How can an antibody grip a surface that is both oily and charged? This site on an HTH-type transcriptional regulator from Cupriavidus necator mixes hydrophobic helix faces with arginines and polar loops, so a binder must cover nonpolar atoms while replacing the hydrogen bonds that polar groups make to water. All structures and outcomes here are computed, by predicting each complex and scoring its interface, rather than measured.

Target: MHLSPLAHLLIAHLNELASHCGLTRTAGQILGLLYIAPRPLNADEIVFALNRSRSNISVGLKELDSWNLTQPSRTDVPRDRREYVRVPADVWISFRTLAAERKRREIDPAVAALRALRKEVGTGEDDAHLLARIDALLELLTLLGSWLDGMQRLDDEALRDAMRHGAAQERP

Starting antibody: VH: QVQLQESGPGLVKPSETLSLTCTVSGGSIDDSASLLTWIRQSPGKGLEWIGHIFGEDETYYNPSLKSRLTISIDTSKTQFSLKLSSVTAADTAIYYCVRREGEPDGIIWGQGTMVTVSS VL: DIQMTQSPSSLSASVGDRVTITCQASQDTIGSVNWYQQKPGKAPKLLIYDTDSLETGVPSRFSGSGSGTDFTFTISSLQPEDIATYFCQHMNLFGVAFGGGTKVEIK

A model of the two together, with the target as the first chain:
């Protein structure tokens, strides 16, 4: 691996960011390690790098796989049958993946649940306030979901421009 | 089953190079499944990590010692070594070699060897 | 470069007392925190690894806990044979750091 002595500081900061995105501490540490590593790593190397048990590392790798944040990788070493994993060198790919997964895990289920609840609400006067509140939440979450989907369709330059100019600029 | 034994001179003169060898018996020392560490203990500083080698050539050193420090491995002799140049009295300590293999509880310590830096 | 601050530096307790030792890391830890027992003239002996896992053959009165920067080692009921110096250790591939030690005595 041949990493800088500062590697643990960077991994700690990346883990803190990852935990705010919903990853466990173990998964965040693995993600941070894989991001700074100059090559793909196998499970044994991750166990030694983080000094964690193989079972903890296996759970964390399965979590990262479930988020689509890791990819299997081929080794060039002859007769090495160990499974290697990597993350994209381009951090924007990981950012987009996290955004898409948060939409899938949080926003989409909330919209589905609110739509199902809306179907159960009556049509009397006493029901109008509840419907209005549900519809306001559906509008917000649907717009947020569409905005996140729109971000995924931008190329990297356009996405960077959108983030620089965001809500801080007004259209006349 | 894996055992570690430190060897080297117990007395080293100031400004010279401290050289220690750790002999590993009952296991291999050149695969990615082992981490070979030097640690020292002194009354003034307690337990202090010196550095370690992972595999054959991947070394990590304590920044306070890095400029004077070389850790190397000789797989043909199942040994790894420590060289610390320009020693002073502050380098007087018990020196331990430590191997970690497999799970985090696979830690094996040598018995330690006393090194005194004195004129 | 991570540093471990261990407290107290010494303590006296009666047989059967609960003993608590703490270590604070200078920054969020990446890797495991281990706990060692050392008796005079001997190499440190691993008691707890990976924060809270008990090493084989170690009595269940020893335990560890913590996360992030704050780690705790506990002896639930102090025994006479537990007189020793105890050390925390943070360890990963990039470095190893030890606490200053806690000398435990029976009063």
């Amino acid at each position: 691996m041949h990493l800088s002595p500062l590697a643990h500081l960077l991994i700690a900061h990346l883990n803190e960011l990852a935990s705010h995105c919903g990853l466990t501490r173990t998964a965040g540490q693995i993600l941070g390690l894989l991001y700074i590593a100059p090559r793909p790593l196998n499970a044994d190397e991750i166990v030694f790098a983080l000094n964690r048990s193989r079972s903890n590392i296996s759970v964390g790798l399965k979590e990262l796989d479930s988020w689509n944040l890791t990819q299997p990788s081929r080794t060039d070493v002859p007769r090495d049958r160990r499974e290697y994993v990597r993350v994209p060198a381009d951090v924007w790919i990981s950012f987009r993946t996290l955004a898409a997964e948060r939409k899938r895990r949080e926003i989409d289920p909330a919209v589905a649940a609110l739509r199902a609840l809306r179907k159960e609400v009556g049509t009397g006067e006493d029901d109008a306030h509840l419907l209005a509140r549900i519809d306001a939440l559906l509008e917000l979450l649907t717009l947020l979901g569409s905005w996140l989907d729109g971000m995924q369709r931008l190329d990297d330059e356009a996405l960077r421009d959108a983030m620089r100019h965001g809500a801080a600029q007004e259209r006349p | 089953q894996v055992q570690l034994q430190e060897s080297g001179p117990g007395l080293v003169k100031p400004s010279e190079t401290l050289s220690l060898t750790c002999t590993v018996s009952g296991g291999s020392i050149d695969d990615s499944a082992s981490l070979l560490t030097w640690i020292r203990q002194s009354p003034g500083k307690g337990l202090e990590w010196i550095g370690h080698i992972f595999g054959e050539d991947e070394t990590y050193y304590n920044p306070s010692l890095k400029s004077r420090l070389t850790i190397s491995i000789d797989t043909s002799k199942t040994q790894f070594s420590l060289k610390l140049s320009s020693v002073t009295a502050a380098d007087t300590a018990i020196y331990y070699c430590v191997r970690r293999e497999g799970e985090p509880d696979g830690i094996i310590w040598g018995q330690g060897t006393m090194v005194t830096v004195s004129s | 470069d991570i540093q471990m601050t261990q407290s107290p530096s010494s303590l006296s307790a009666s047989v059967g007392d609960r003993v608590t030792i703490t270590c604070q890391a200078s920054q969020d830890t990446i890797g495991s925190v281990n706990w060692y027992q050392q008796k005079p003239g001997k190499a440190p002996k691993l008691l707890i690894y990976d924060t809270d896992s008990l090493e084989t053959g170690v009595p269940s009165r020893f335990s560890g806990s913590g996360s992030g920067t704050d780690f705790t080692f506990t002896i639930s009921s102090l025994q006479p044979e537990d007189i020793a110096t105890y050390f925390c250790q943070h360890m990963n591939l990039f470095g190893v750091a030890f606490g200053g030690g806690t000398k435990v005595e029976i009063k």

Antibody residues are marked HC (heavy chain) or LC (light chain) and numbered sequentially along each chain; unmarked residues are the target's. The starting antibody is our first working design.

What happens with HC Ser34Gly and LC Asp28Ser? The original serine grazes Phe48, and the aspartate forms a salt bridge with Arg25.

Result: The mutant ranks about level, so neither edit is kept. LC Ser28 hydrogen-bonds to Glu16, perhaps partly compensating for the lost bridge.

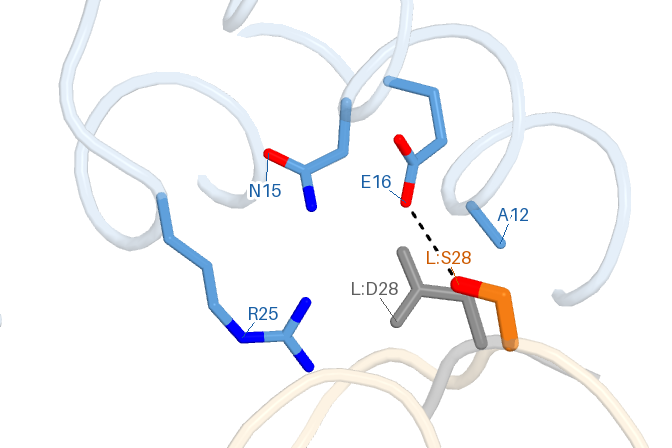
LC Asp28Ser near Glu16 and Arg25, with the old side chain gray, the new one orange and target residues blue. Throughout, dashed lines are the polar contacts of just the one model drawn; a bond that most other predictions lack is treated as absent in the text.

What if HC Ser34Asp, beside Phe48, comes with HC Glu58Lys? The glutamate lies against Met1 and His2 and hydrogen-bonds to their backbone.

Result: The modelled interface deteriorates sharply, leaving no reliable pose. Lysine cannot accept hydrogen bonds as glutamate does, a plausible cause, though either edit could be responsible.

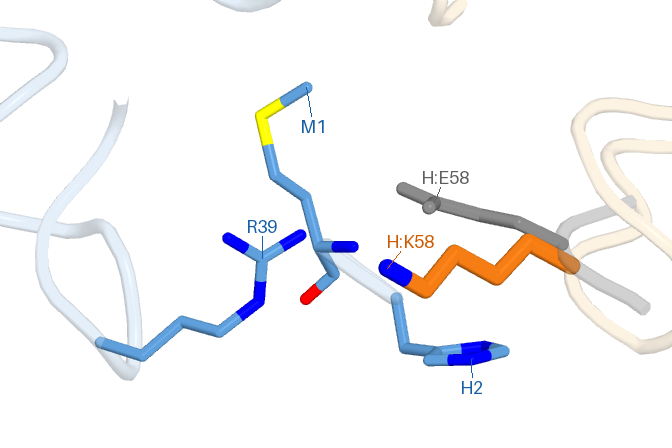
HC Glu58Lys, overlaid on the working design's pose, near Met1, His2 and Arg39.

Is there room for LC Gly31Leu? The glycine only brushes Gln29, Leu50, Asn51 and Arg52.

Result: By the model, this mutant is far less likely to bind, and its placement is uncertain. A bulky hydrocarbon may suit these largely polar surroundings poorly.

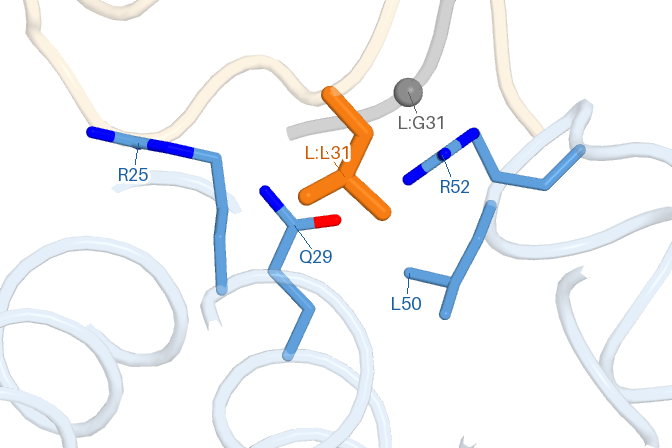
LC Gly31Leu, overlaid on the working design's pose, near Arg25, Gln29 and Arg52.

How about LC Ile30Pro with LC Asn92Val? The isoleucine nestles among His8, Ile11, Ala12 and Gln29; the asparagine touches Leu50.

Result: It ranks far worse, without a trustworthy structure. Proline restricts the backbone and might distort the first LC binding loop, but the valine's effect cannot be separated.

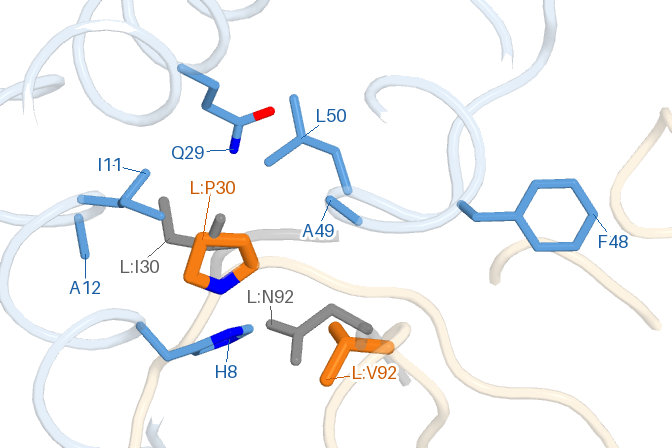
LC Ile30Pro and LC Asn92Val with His8, Ile11, Gln29 and Leu50.

What follows from HC Ala33Asp, HC Phe54Ile and LC Asp28Phe? The alanine skims Phe48, HC Phe54 rests against it, and LC Asp28 pairs with Arg25.

Result: The mutant is inferior by the score. Both HC positions still meet Phe48, while LC Phe28 lies against Ala12 and Arg25. That packing may not repay the lost charge pair.

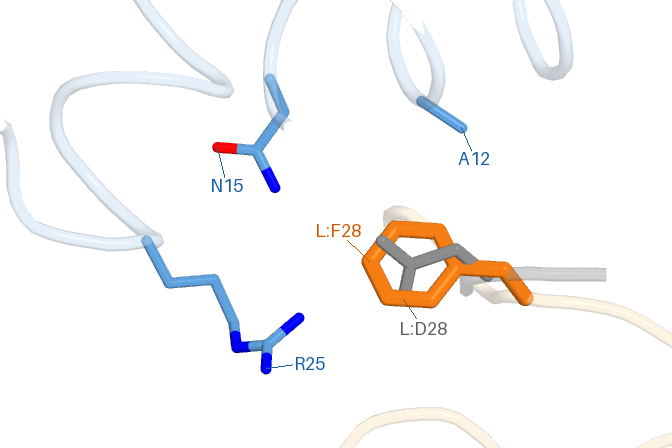
LC Asp28Phe beside Ala12, Asn15 and Arg25.

Does side-chain length matter in HC Glu58Asp? The glutamate reaches the backbone of Met1 and His2.

Result: The ranking falls steeply, and no dependable pose emerges. With charge unchanged, the likely explanation is that aspartate, one methylene shorter, places its carboxylate poorly.

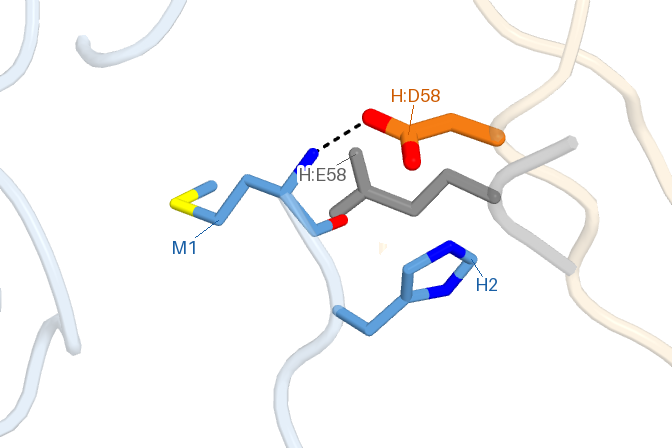
HC Glu58Asp beside Met1 and His2.

What do HC Ser32Ile, HC Tyr60Ile and LC Asp50Pro do together? The serine hydrogen-bonds to Arg82, the tyrosine to the Leu3 backbone, and the aspartate to Asn56 while pairing with Arg52.

Result: Predicted binding becomes much less likely, and the antibody cannot be placed confidently. None of the replacements can make those side-chain bonds, which probably contributes.

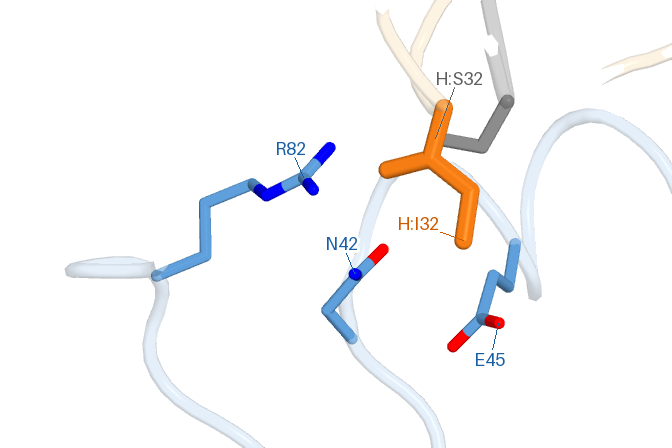
HC Ser32Ile near Asn42, Glu45 and Arg82.

And HC Glu58Ser, HC Pro104Leu and LC Met91Phe? The glutamate holds Met1 and His2, the proline lies along Asn51, Arg52 and Ser53, and the methionine meets Asn51.

Result: The modelled interface deteriorates. The pose shifts, HC Ser58 lacks the backbone bonds, HC Leu104 misses Ser53, and LC Phe91 hardly reaches Asn51. Any of these losses could matter.

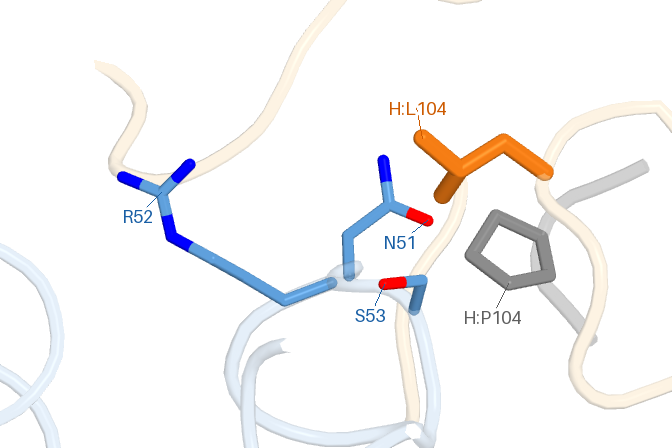
HC Pro104Leu alongside Asn51, Arg52 and Ser53.

What about HC Gly102Ser, LC Ile30Leu and LC Phe94Trp? The glycine grazes Val47 and Phe48, the isoleucine contacts His8, Ile11, Ala12 and Gln29, and the phenylalanine covers Leu3, Ala7, His8 and Ile11.

Result: This mutant ranks better and becomes the working design. HC Ser102 hydrogen-bonds to Asp44 and Arg54. LC Leu30 retains the packing and bonds to Gln29 through its backbone. LC Trp94 reaches Ala49 and hydrogen-bonds to the Leu3 backbone, which phenylalanine's ring cannot do. Adding polar bonds while preserving hydrophobic cover probably helps, though the credit cannot be divided.

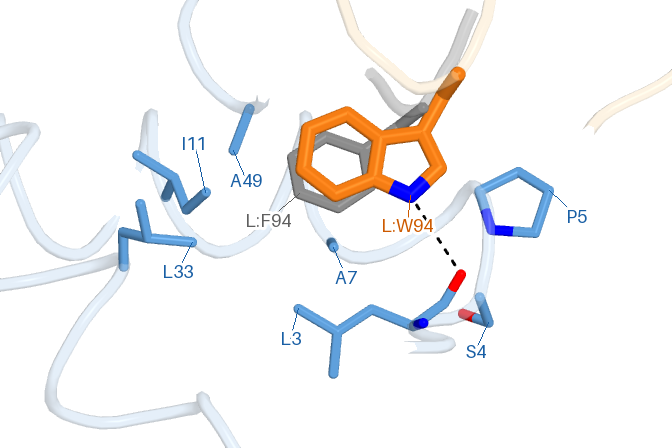
LC Phe94Trp among Leu3, Ala7, Ile11 and Ala49.

How do the more polar LC Leu30His and LC Met91Thr fare? The leucine sits among His8, Ile11, Ala12 and Gln29; the methionine touches Asn51 and now bonds to it through its backbone.

Result: By the score, the pair is inferior. LC His30 gains a hydrogen bond to Asn15 but leaves His8, Ile11 and Gln29, and LC Thr91 loses the backbone bond. The new polar contacts seem insufficient compensation.

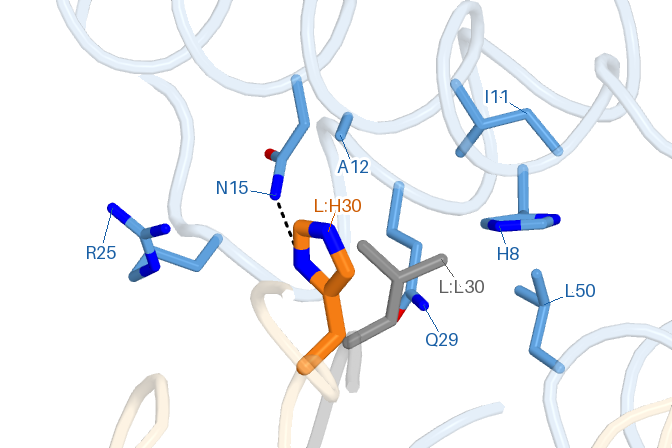
LC Leu30His with His8, Ile11, Asn15 and Gln29.

What comes of HC Glu58Gln, LC Leu30Trp and LC Leu93Ile? The glutamate bonds to the Met1 backbone, LC Leu30 occupies the patch around Ile11, and LC Leu93 touches Met1 and Ala49.

Result: The mutant ranks much worse and yields no credible pose. Crowding by tryptophan or loss of the negative charge might be responsible.

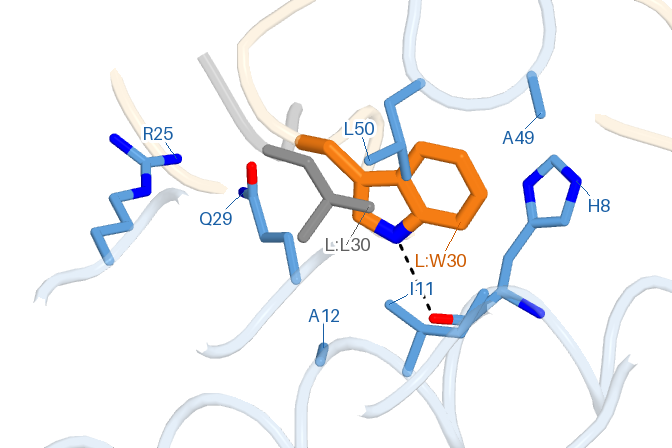
LC Leu30Trp near His8, Ile11, Ala12 and Gln29.

What does HC Ser34Ile do alone? The serine makes only glancing contact with Phe48.

Result: The model finds binding less likely. Isoleucine also just grazes Phe48, and LC Leu93 gains contact with that ring, so the contacts do not explain the decline.

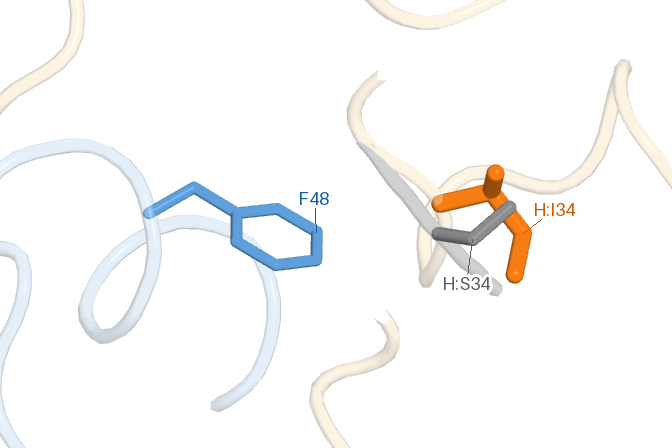
HC Ser34Ile beside Phe48.

What if charges change through HC Glu58Arg, HC Arg100His and LC Asp28Asn? The glutamate holds Met1 and His2; HC Arg100 touches Phe48 and bonds to Asn51 and the Arg52 backbone; the aspartate engages His8 and Arg25.

Result: This combination is far inferior by the score, with its pose unresolved. Disrupting several polar anchors at once is the probable cost.

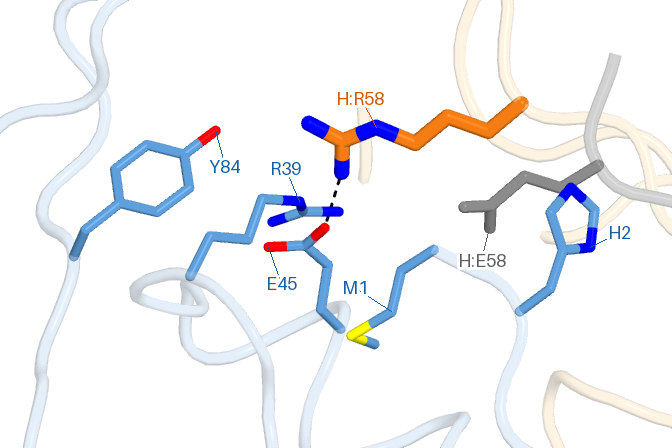
HC Glu58Arg near Met1, His2, Arg39 and Glu45.

And HC Ser34Gly by itself, removing the side chain at the edge of Phe48?

Result: The modelled interface improves, and the edit is kept. Glycine still only brushes Phe48, and HC Arg100 loses contact with that ring, so the contacts offer no explanation. Glycine may let the loop relax, a benefit possibly masked earlier by LC Asp28Ser.

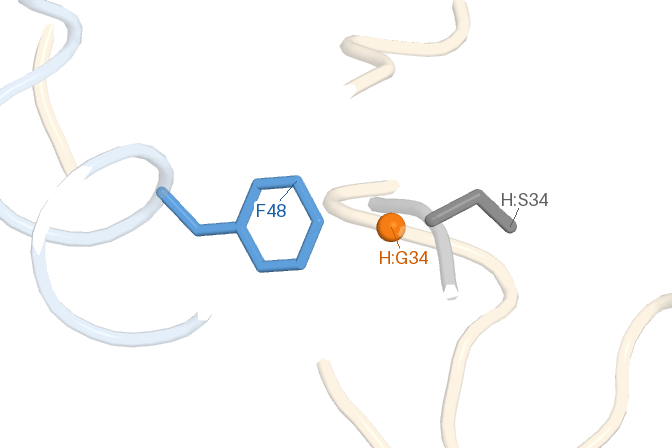
HC Ser34Gly beside Phe48.

Where do LC Gly31Asp and LC Met91Ile lead? The glycine lightly touches Gln29 and Arg52, while the methionine contacts Asn51.

Result: The mutant is superior by the score, and both edits join the working design. LC Asp31 forms a salt bridge with Arg25, and LC Ile91 stays against Asn51. A matching charge may explain why aspartate is accommodated where leucine is not, although neither edit is tested alone.

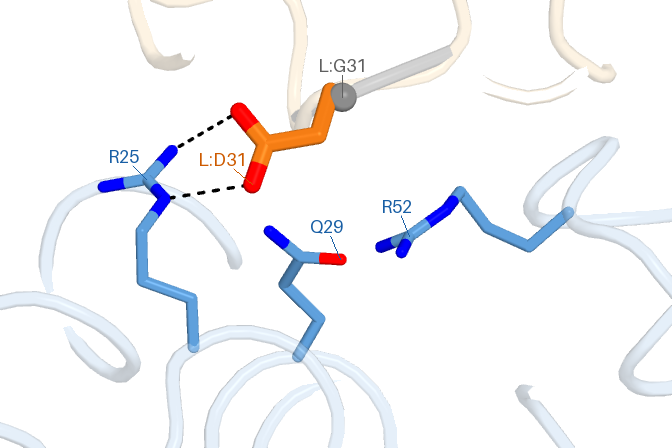
LC Gly31Asp with Arg25, Gln29 and Arg52.

This working design is the best overall and ranks far better than the start. It carries HC Ser34Gly, HC Gly102Ser, LC Ile30Leu, LC Gly31Asp, LC Met91Ile and LC Phe94Trp.

Final antibody: VH: QVQLQESGPGLVKPSETLSLTCTVSGGSIDDSAGLLTWIRQSPGKGLEWIGHIFGEDETYYNPSLKSRLTISIDTSKTQFSLKLSSVTAADTAIYYCVRRESEPDGIIWGQGTMVTVSS VL: DIQMTQSPSSLSASVGDRVTITCQASQDTLDSVNWYQQKPGKAPKLLIYDTDSLETGVPSRFSGSGSGTDFTFTISSLQPEDIATYFCQHINLWGVAFGGGTKVEIK

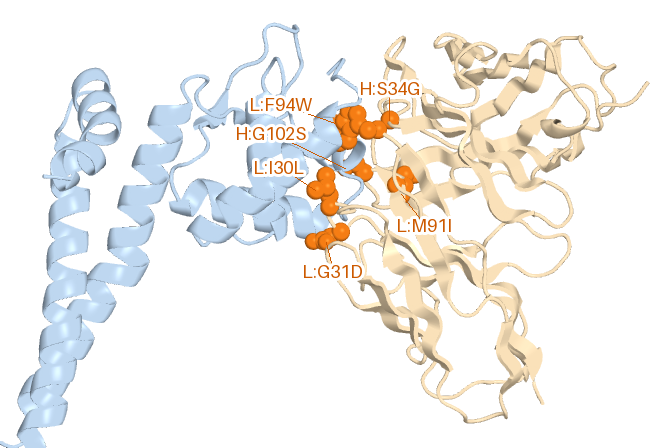
The final complex, with the target pale blue, the antibody pale orange and side chains that differ from the start as orange spheres.

So what does this target want? The predictions favor hydrophobic cover on the helix around Ile11, from an aliphatic LC Leu30 and an aromatic LC Trp94, with HC Phe54 and HC Arg100 against Phe48. Around that packing they favor carboxylates facing arginines: LC Asp28 and LC Asp31 at Arg25, and LC Asp50 at Arg52. Small, polar HC Ser102 links Asp44 and Arg54, while glycine is preferred at HC position 34.

They also favor keeping HC Glu58 on the backbone of Met1 and His2. Every mutant replacing it ranks worse, although only aspartate is tested alone. By the model, other things to avoid are bulky hydrophobic residues at LC position 31 or HC position 34 and, less certainly, proline, histidine or tryptophan at LC position 30.